# Nanobody mutants against a YdhG-like domain-containing protein

The target was a YdhG-like domain-containing protein.

Target sequence: METIQLKDPNTPPSDEVLANVLGDSYDAFDELMKTVAEPPYELLAGWNYYKDGKAWLCKVQFKKKTVFWLSVWNQYFKTAFYFTKKTKPGVMELDIDDAIKSEFDQKELTGKLIPLVINVTGKEQLKDLLTIVEYKKRLK

Starting nanobody, numbered sequentially rather than by an antibody scheme: QLQLVESGGGLVQAGGSLRLSCTASGSTSDMGWFRQGPGKEREFVAYIHWLLGIISYADSVKGRFTISRDNAKNTLYLQMNSLKSEDTAVYYCAAAPAFFATSLVWGKGTRVTVSS

The predicted pose of the binder on its target:
């Protein structure tokens, strides 16, 4: 069973810790985070330890709006975006891999928010990720 | 393996109250209550979006039901007040076993019957 990483509150995520855990996926992580920090995205990333889930997570924001969450797993990371019934059609119109849209469309409604989760292993996935970031950033 | 055990269901008269409990055997993130009435599809009732710090309620129960969580006891609650016959259903606890898990883990359910 795959287990979320970065579970020690006394070991904040450093570049070395992240590279060790992510392995071959670290280059995708590094490129993603570098890219979203710069224009035109200008997002701000913050790591915090979340006591109830017992893991370090990265919250990536534009101003006060959360664009996505990032969690670290063994050899890959997840990005999670939250959408609503109102914003779901816009996701389905994006020029991104149909597999992402199919998985998103099949999510059981949990309250009023619909998660879009991508398991990221390589740089080839970043184009789609950045497309979703642009869409989420434009929403109110 | 995460397991969820619901309790607190039963027969109650319209206008009455019940409190459902759901105890988790391991770590969870998001948790919530769903229900399935006779001849209907399962629907969400109340849900805690842990990372967002947001609680969502179905419109049909808003103002009457309250979801809460006791982390020390690893237990989720649903306080149901002003019950109506339309609230008759099997109520299911559901939880995400980890942040951003692909699917929820479900309990076996507890039956609530609201009589007029």
């Amino acid at each position: 069973m795959e287990t979320i990483q970065l579970k020690d509150p006394n070991t904040p995520p450093s570049d070395e810790v992240l590279a060790n855990v992510l392995g071959d996926s670290y280059d995708a992580f590094d490129e993603l985070m570098k890219t979203v920090a710069e224009p035109p995205y200008e997002l701000l990333a913050g790591w915090n330890y979340y006591k109830d889930g017992k893991a370090w997570l990265c919250k990536v924001q534009f101003k006060k709006k959360t664009v996505f969450w990032l969690s670290v797993w063994n050899q890959y990371f997840k990005t999670a975006f939250y959408f609503t019934k109102k914003t779901k059609p816009g996701v389905m119109e994006l020029d991104i891999d149909d597999a992402i849209k199919s998985e998103f469309d099949q999510k059981e409604l949990t309250g009023k928010l619909i998660p879009l989760v991508i398991n990221v292993t390589g740089k080839e996935q970043l184009k789609d990720l950045l497309t979703i970031v642009e869409y989420k950033k434009r929403l109110k | 393996q995460l397991q969820l055990v619901e309790s607190g269901g039963g027969l109650v008269q319209a206008g009455g109250s019940l409190r459902l409990s759901c105890t988790a055997s391991g770590s969870t993130s998001d948790m919530g209550w769903f229900r399935q009435g006779p001849g209907k599809e399962r629907e969400f009732v109340a849900y805690i979006h842990w990372l967002l710090g947001i609680i969502s309620y179905a419109d049909s129960v808003k103002g009457r039901f309250t979801i809460s969580r006791d982390n020390a006891k690893n237990t989720l609650y649903l306080q149901m007040n002003s019950l109506k016959s339309e609230d008759t259903a099997v109520y299911y606890c559901a939880a995400a076993p980890a942040f951003f898990a692909t699917s929820l883990v479900w309990g076996k359910g507890t039956r609530v019957t609201v009589s007029s």

All structures and binding outcomes here were computed, not measured.

(1) The first mutant was L52W+F100S, and the predicted verdict was a large loss. In the starting binder, Leu52 lay against target Trp69, Tyr82 and Leu113, while Phe100 covered target Leu57, Trp69, Ser71 and Ala80. The mutant could not be placed reliably. Serine probably left that largely nonpolar patch bare, though the bulky tryptophan may also have hurt. The start remained the incumbent.

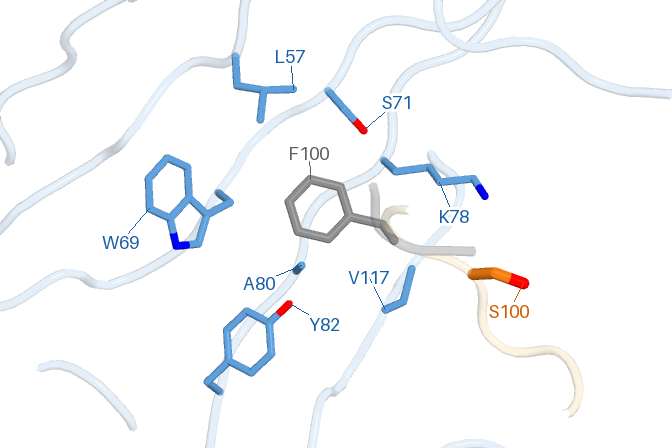
F100S near target Leu57, Trp69, Ser71 and Ala80, with the old side chain gray, the new one orange and the target's residues blue. In every panel, a dashed line is a polar contact in that particular model; some don't hold up in repeat predictions, and the text doesn't count them.

(2) The L51I+T102Y mutant was thought to leave the binder less able to bind the target. Binder Leu51 had nestled against target Tyr50, Leu57 and Trp69, whereas Thr102 only grazed target Glu103 and Lys107. No dependable complex emerged, so either isoleucine's branching near the backbone or tyrosine's size could have been responsible.

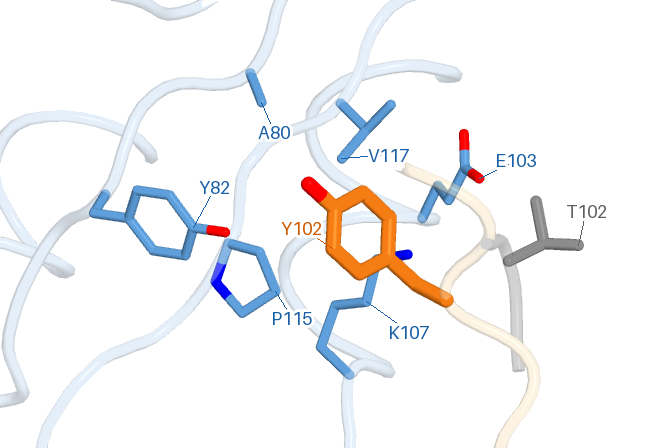
T102Y, overlaid on the earlier design's pose, near target Tyr82, Glu103 and Lys107.

(3) The H49Y+A96L mutant gained a great deal of predicted affinity and became the incumbent. Binder His49 had touched only target Leu113. Tyrosine kept that contact, reached target Tyr82 and Gly111, and hydrogen-bonded to the loop backbone at Gly111, Lys112 and Leu113. Nearby, binder Ser56 gained a hydrogen bond to the backbone of target Lys112. Binder residue 96 had no lasting contact before or after, so the tyrosine was the likelier cause, although it was not tested alone.

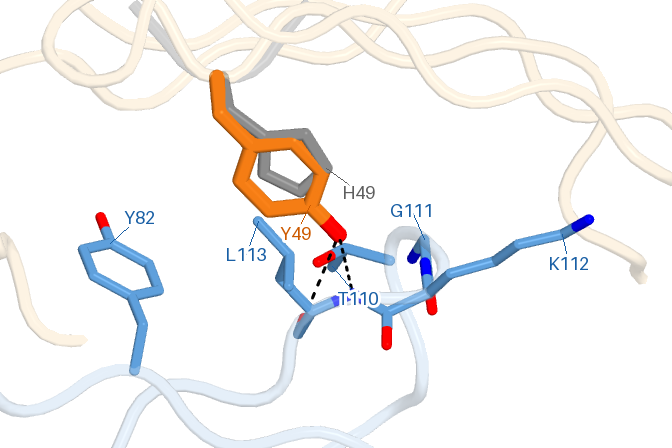
H49Y beside target Tyr82 and the loop from Thr110 to Leu113.

(4) For Y49V+F99I, the interface was predicted to bind far worse. Valine could not supply the side-chain hydrogen bonding of binder Tyr49, and isoleucine replaced a ring that had rested on target Ile4, Tyr50, Gly53, Ala55 and Leu57. The mutant's placement was uncertain, and the two effects could not be separated.

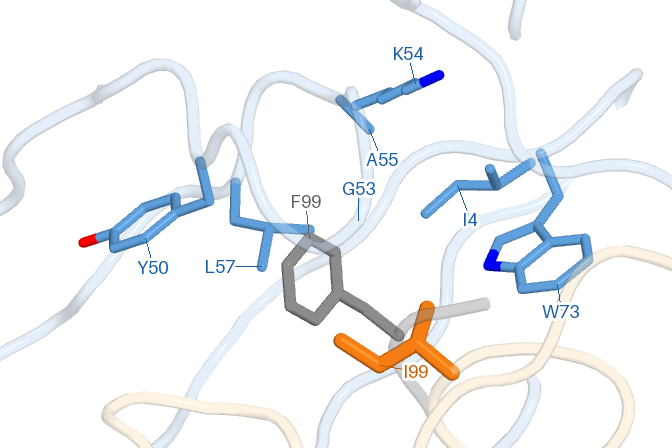
F99I among target Ile4, Tyr50, Gly53, Ala55 and Leu57.

(5) The computed binding call for A98L+F99N was a large loss. Binder Ala98 had sat against target Ile4, beside the patch covered by binder Phe99. No convincing pose was found. A polar amide plausibly suited that greasy surface poorly, and leucine may have crowded the space that alanine had filled.

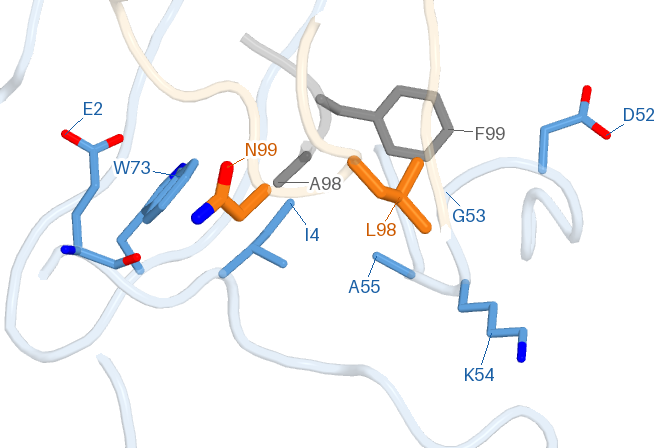
A98L+F99N, overlaid on the earlier design's pose, near target Ile4, Gly53, Ala55 and Trp73.

(6) With S29A+L52E, the binder's modelled hold on the target tightened, and both mutations were carried forward. Binder Leu52 had leaned on target Trp69 and Tyr82. Glutamate accepted a hydrogen bond from that tryptophan while lying against target Tyr82 and Leu113, suggesting that the site could accommodate a polar tip. Binder Tyr49 also gained hydrogen bonds to target Thr110, although the salt bridge from binder Arg42 to target Glu108 disappeared. Binder residue 29 had no steady contact in either form.

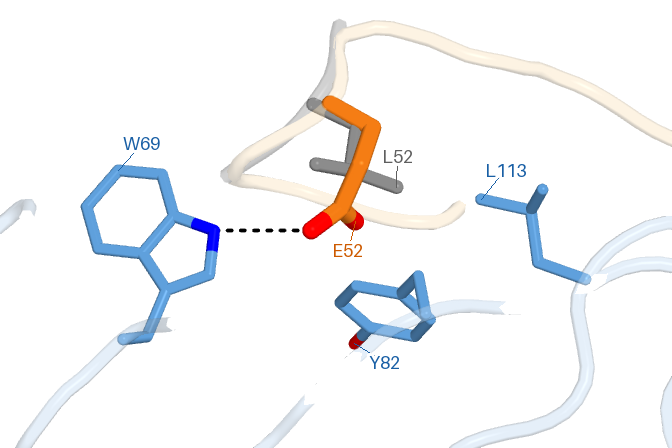
L52E beside target Trp69, Tyr82 and Leu113.

(7) Y49G+E52L was scored next, and the predicted verdict was a heavy loss. Glycine removed the binder side chain that had gripped target Thr110 and Leu113, and leucine could not hydrogen-bond to target Trp69. The complex could not be modelled with confidence. Since earlier incumbents had carried Leu52, losing the tyrosine probably mattered more.

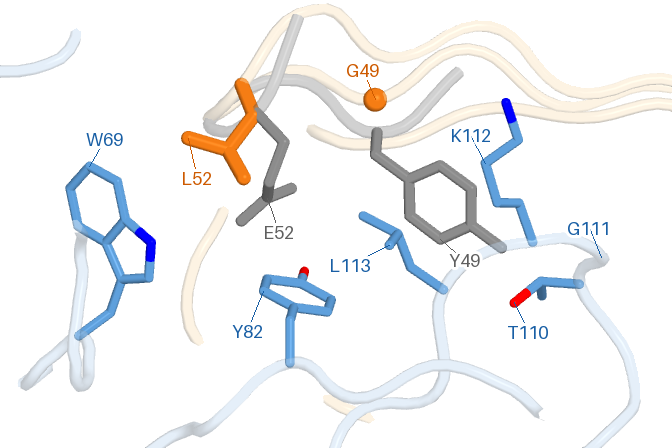
Y49G+E52L, overlaid on the earlier design's pose, with target Trp69, Tyr82, Thr110 and Leu113.

(8) The W50V+E52Q mutant was expected to leave the binder better able to bind, and it became the incumbent. Binder Val50 touched target Asp52, as the much larger tryptophan had. Binder Gln52 stayed against target Tyr82 and Leu113 but lacked the hydrogen bond to Trp69, which therefore seemed dispensable. Elsewhere, binder Tyr49 regained a bond to the backbone of target Lys112, and binder Phe100 settled onto target Leu57 and Ser71. Better seating of these aromatics may explain the gain, but neither mutation could be credited alone.

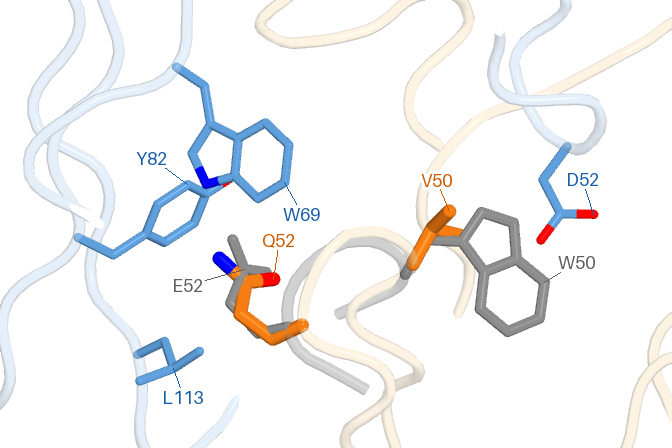
W50V+E52Q with target Asp52, Trp69, Tyr82 and Leu113.

(9) The T28V+Y49T mutant lost much of its predicted affinity. Binder Thr28 had merely brushed target Asp52 and Gly53, while Tyr49 had hydrogen-bonded along the target loop from Thr110 to Leu113. The mutant had no trustworthy pose. Threonine retained a hydroxyl, but presumably on too short a side chain to do the tyrosine's job.

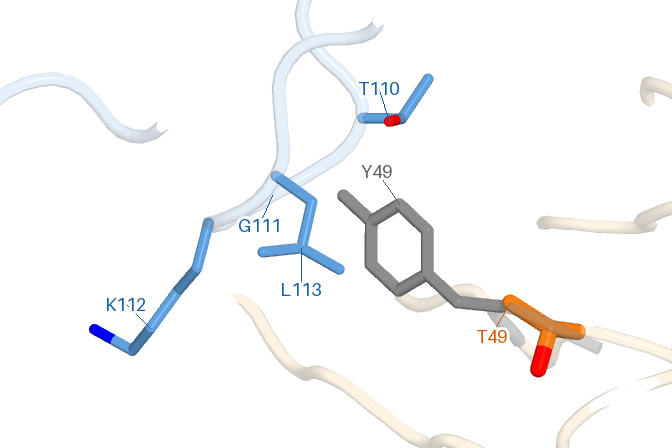
Y49T, overlaid on the earlier design's pose, beside target Thr110, Gly111, Lys112 and Leu113.

(10) For L51Y+T102K, the modelled interface bound far worse. Binder Tyr51 met the same target residues as leucine had, namely Tyr50, Leu57 and Trp69, and binder residue 102 remained peripheral. However, binder Ala98 came away from target Ile4 and Trp73, and binder Leu104 from target Glu108. The larger ring may have shifted the binder, and a new positive charge near target Lys107 may have added to the cost.

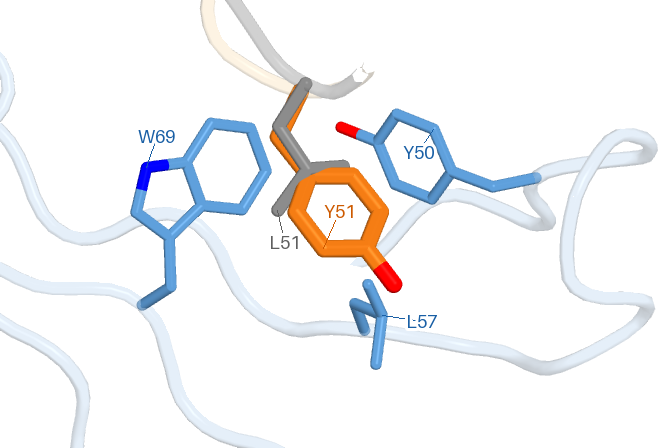
L51Y against target Tyr50, Leu57 and Trp69.

(11) The predicted binding call for Y47R+Y49V was a large loss. Both binder tyrosines had rested on target Thr110, with Tyr49 also bonding to the loop backbone, and without them no reliable placement was found. This fitted the other Tyr49 replacements, leaving arginine's own effect unknown.

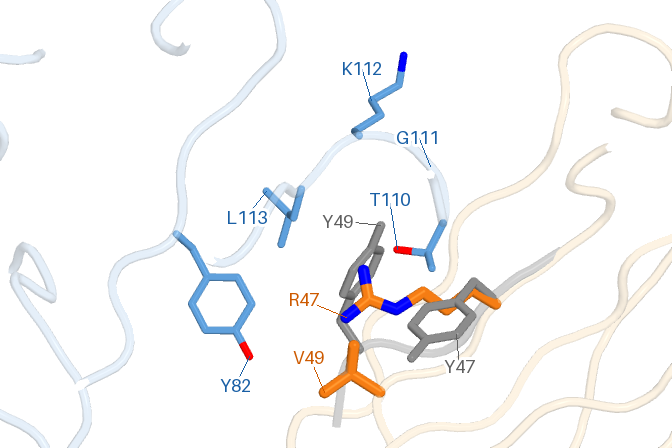
Y47R+Y49V, overlaid on the earlier design's pose, near target Tyr82 and the loop from Thr110 to Leu113.

(12) With I54V+F100V, the binder's computed hold loosened sharply. Binder Val100 kept the backbone hydrogen bond to target Lys78 and still touched Ala80 and Val117, but fell short of target Leu57, Trp69, Ser71 and Tyr82. A new hydrogen bond from binder Thr102 to target Lys78 did not compensate. Binder residue 54 gave up only a glancing contact with target Leu113, so the missing ring was the likelier cause.

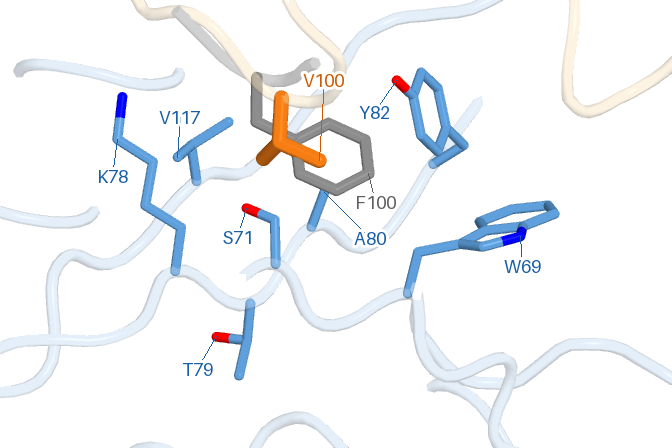
F100V among target Trp69, Ser71, Lys78, Ala80, Tyr82 and Val117.

(13) Scoring Y47E+F100I gave a predicted verdict of a large loss. Glutamate put a charge where binder Tyr47 had lain on target Thr110, and isoleucine, though hydrophobic, lacked the flat face that binder Phe100 had spread across the target's strands. With the pose uncertain, either could have contributed.

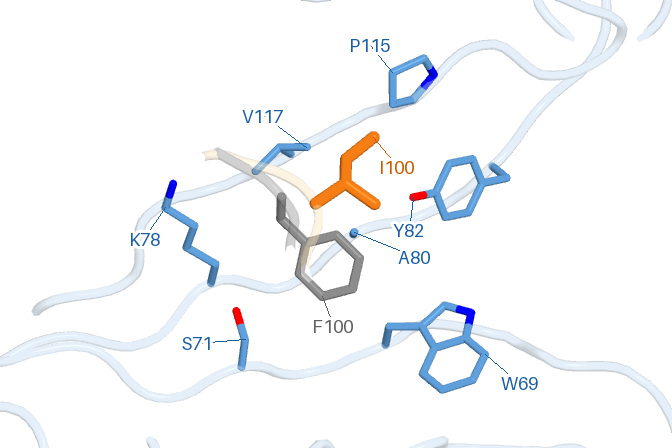
F100I near target Trp69, Ser71, Ala80, Tyr82 and Val117.

(14) The Y47K+F100M mutant was predicted to leave the binder far less able to bind. The same binder rings were removed, and again no credible complex formed. Flexible methionine may have been a poor substitute for phenylalanine against target Trp69 and Ala80, but the accompanying lysine prevented a firm conclusion.

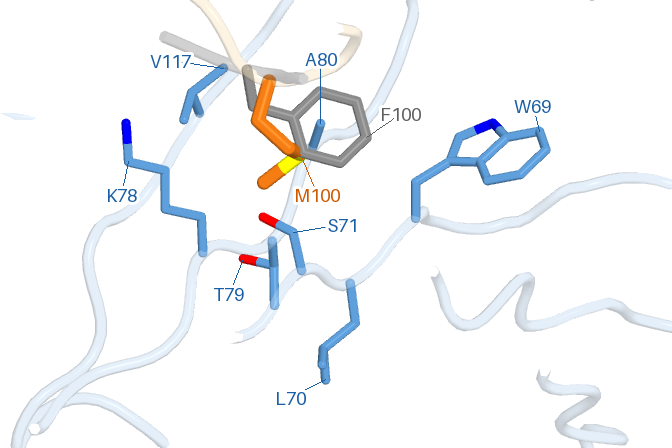
F100M near target Trp69, Ser71, Lys78, Ala80 and Val117.

(15) The S27T+L51F mutant suffered a large drop in predicted affinity. Binder Thr27 kept serine's contact with target Lys54 and added Gly53, while binder Phe51 still met target Tyr50, Leu57 and Trp69. These local contacts did not explain the drop. However, binder Tyr49 lost its hydrogen bonds to the backbone of target Gly111 and Lys112, suggesting again that a ring at binder position 51 disturbed the fit elsewhere.

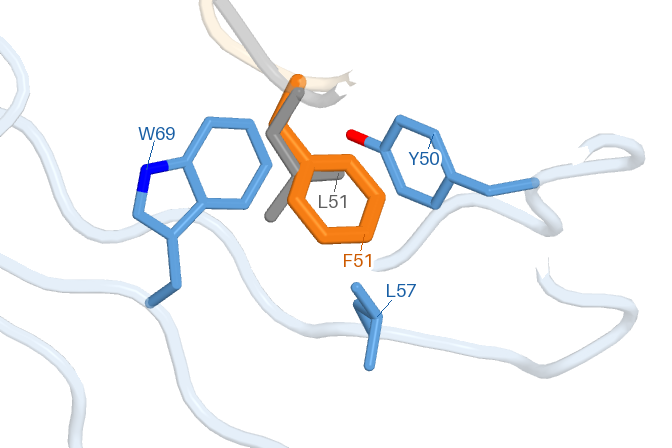
L51F against target Tyr50, Leu57 and Trp69.

The best design overall was mutant 8, which carried S29A+H49Y+W50V+L52Q+A96L relative to the start and was predicted to bind far better, with a confidently modelled interface.

Final sequence: QLQLVESGGGLVQAGGSLRLSCTASGSTADMGWFRQGPGKEREFVAYIYVLQGIISYADSVKGRFTISRDNAKNTLYLQMNSLKSEDTAVYYCAALPAFFATSLVWGKGTRVTVSS

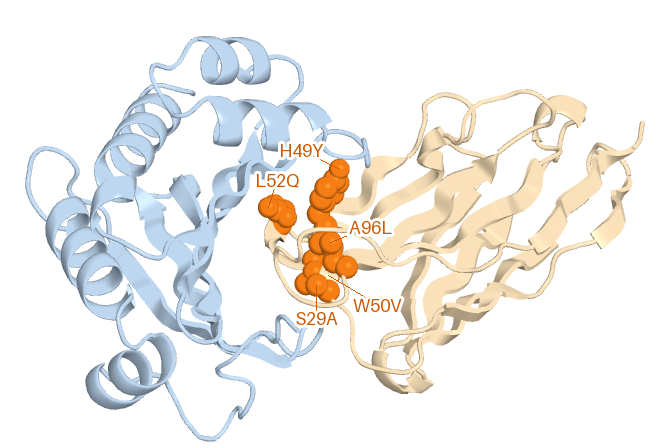
The whole final complex, with the target pale blue, the binder pale orange and the side chains that differ from the start as orange spheres.

The predictions favored a binder anchored by Tyr49, Leu51, Phe99 and Phe100, although these assignments were inferred from paired mutations. Position 49 suited tyrosine, whose ring and hydroxyl could both cover and hydrogen-bond to the target loop from Thr110 to Leu113. Position 51 suited leucine against target Tyr50, Leu57 and Trp69. Positions 99 and 100 suited phenylalanine, the first over target Tyr50, Gly53 and Leu57, and the second across the strand surface around target Trp69, Ala80 and Val117.

Around that core, the predictions favored keeping binder Tyr47 on target Thr110 and a small Ala98 beside target Ile4. They accepted valine at binder position 50 and glutamine or glutamate at 52. They argued against shortening the binder's Tyr49, placing a ring at 51, introducing a charge at 47, or trading the phenylalanines at 99 and 100 for polar or aliphatic side chains.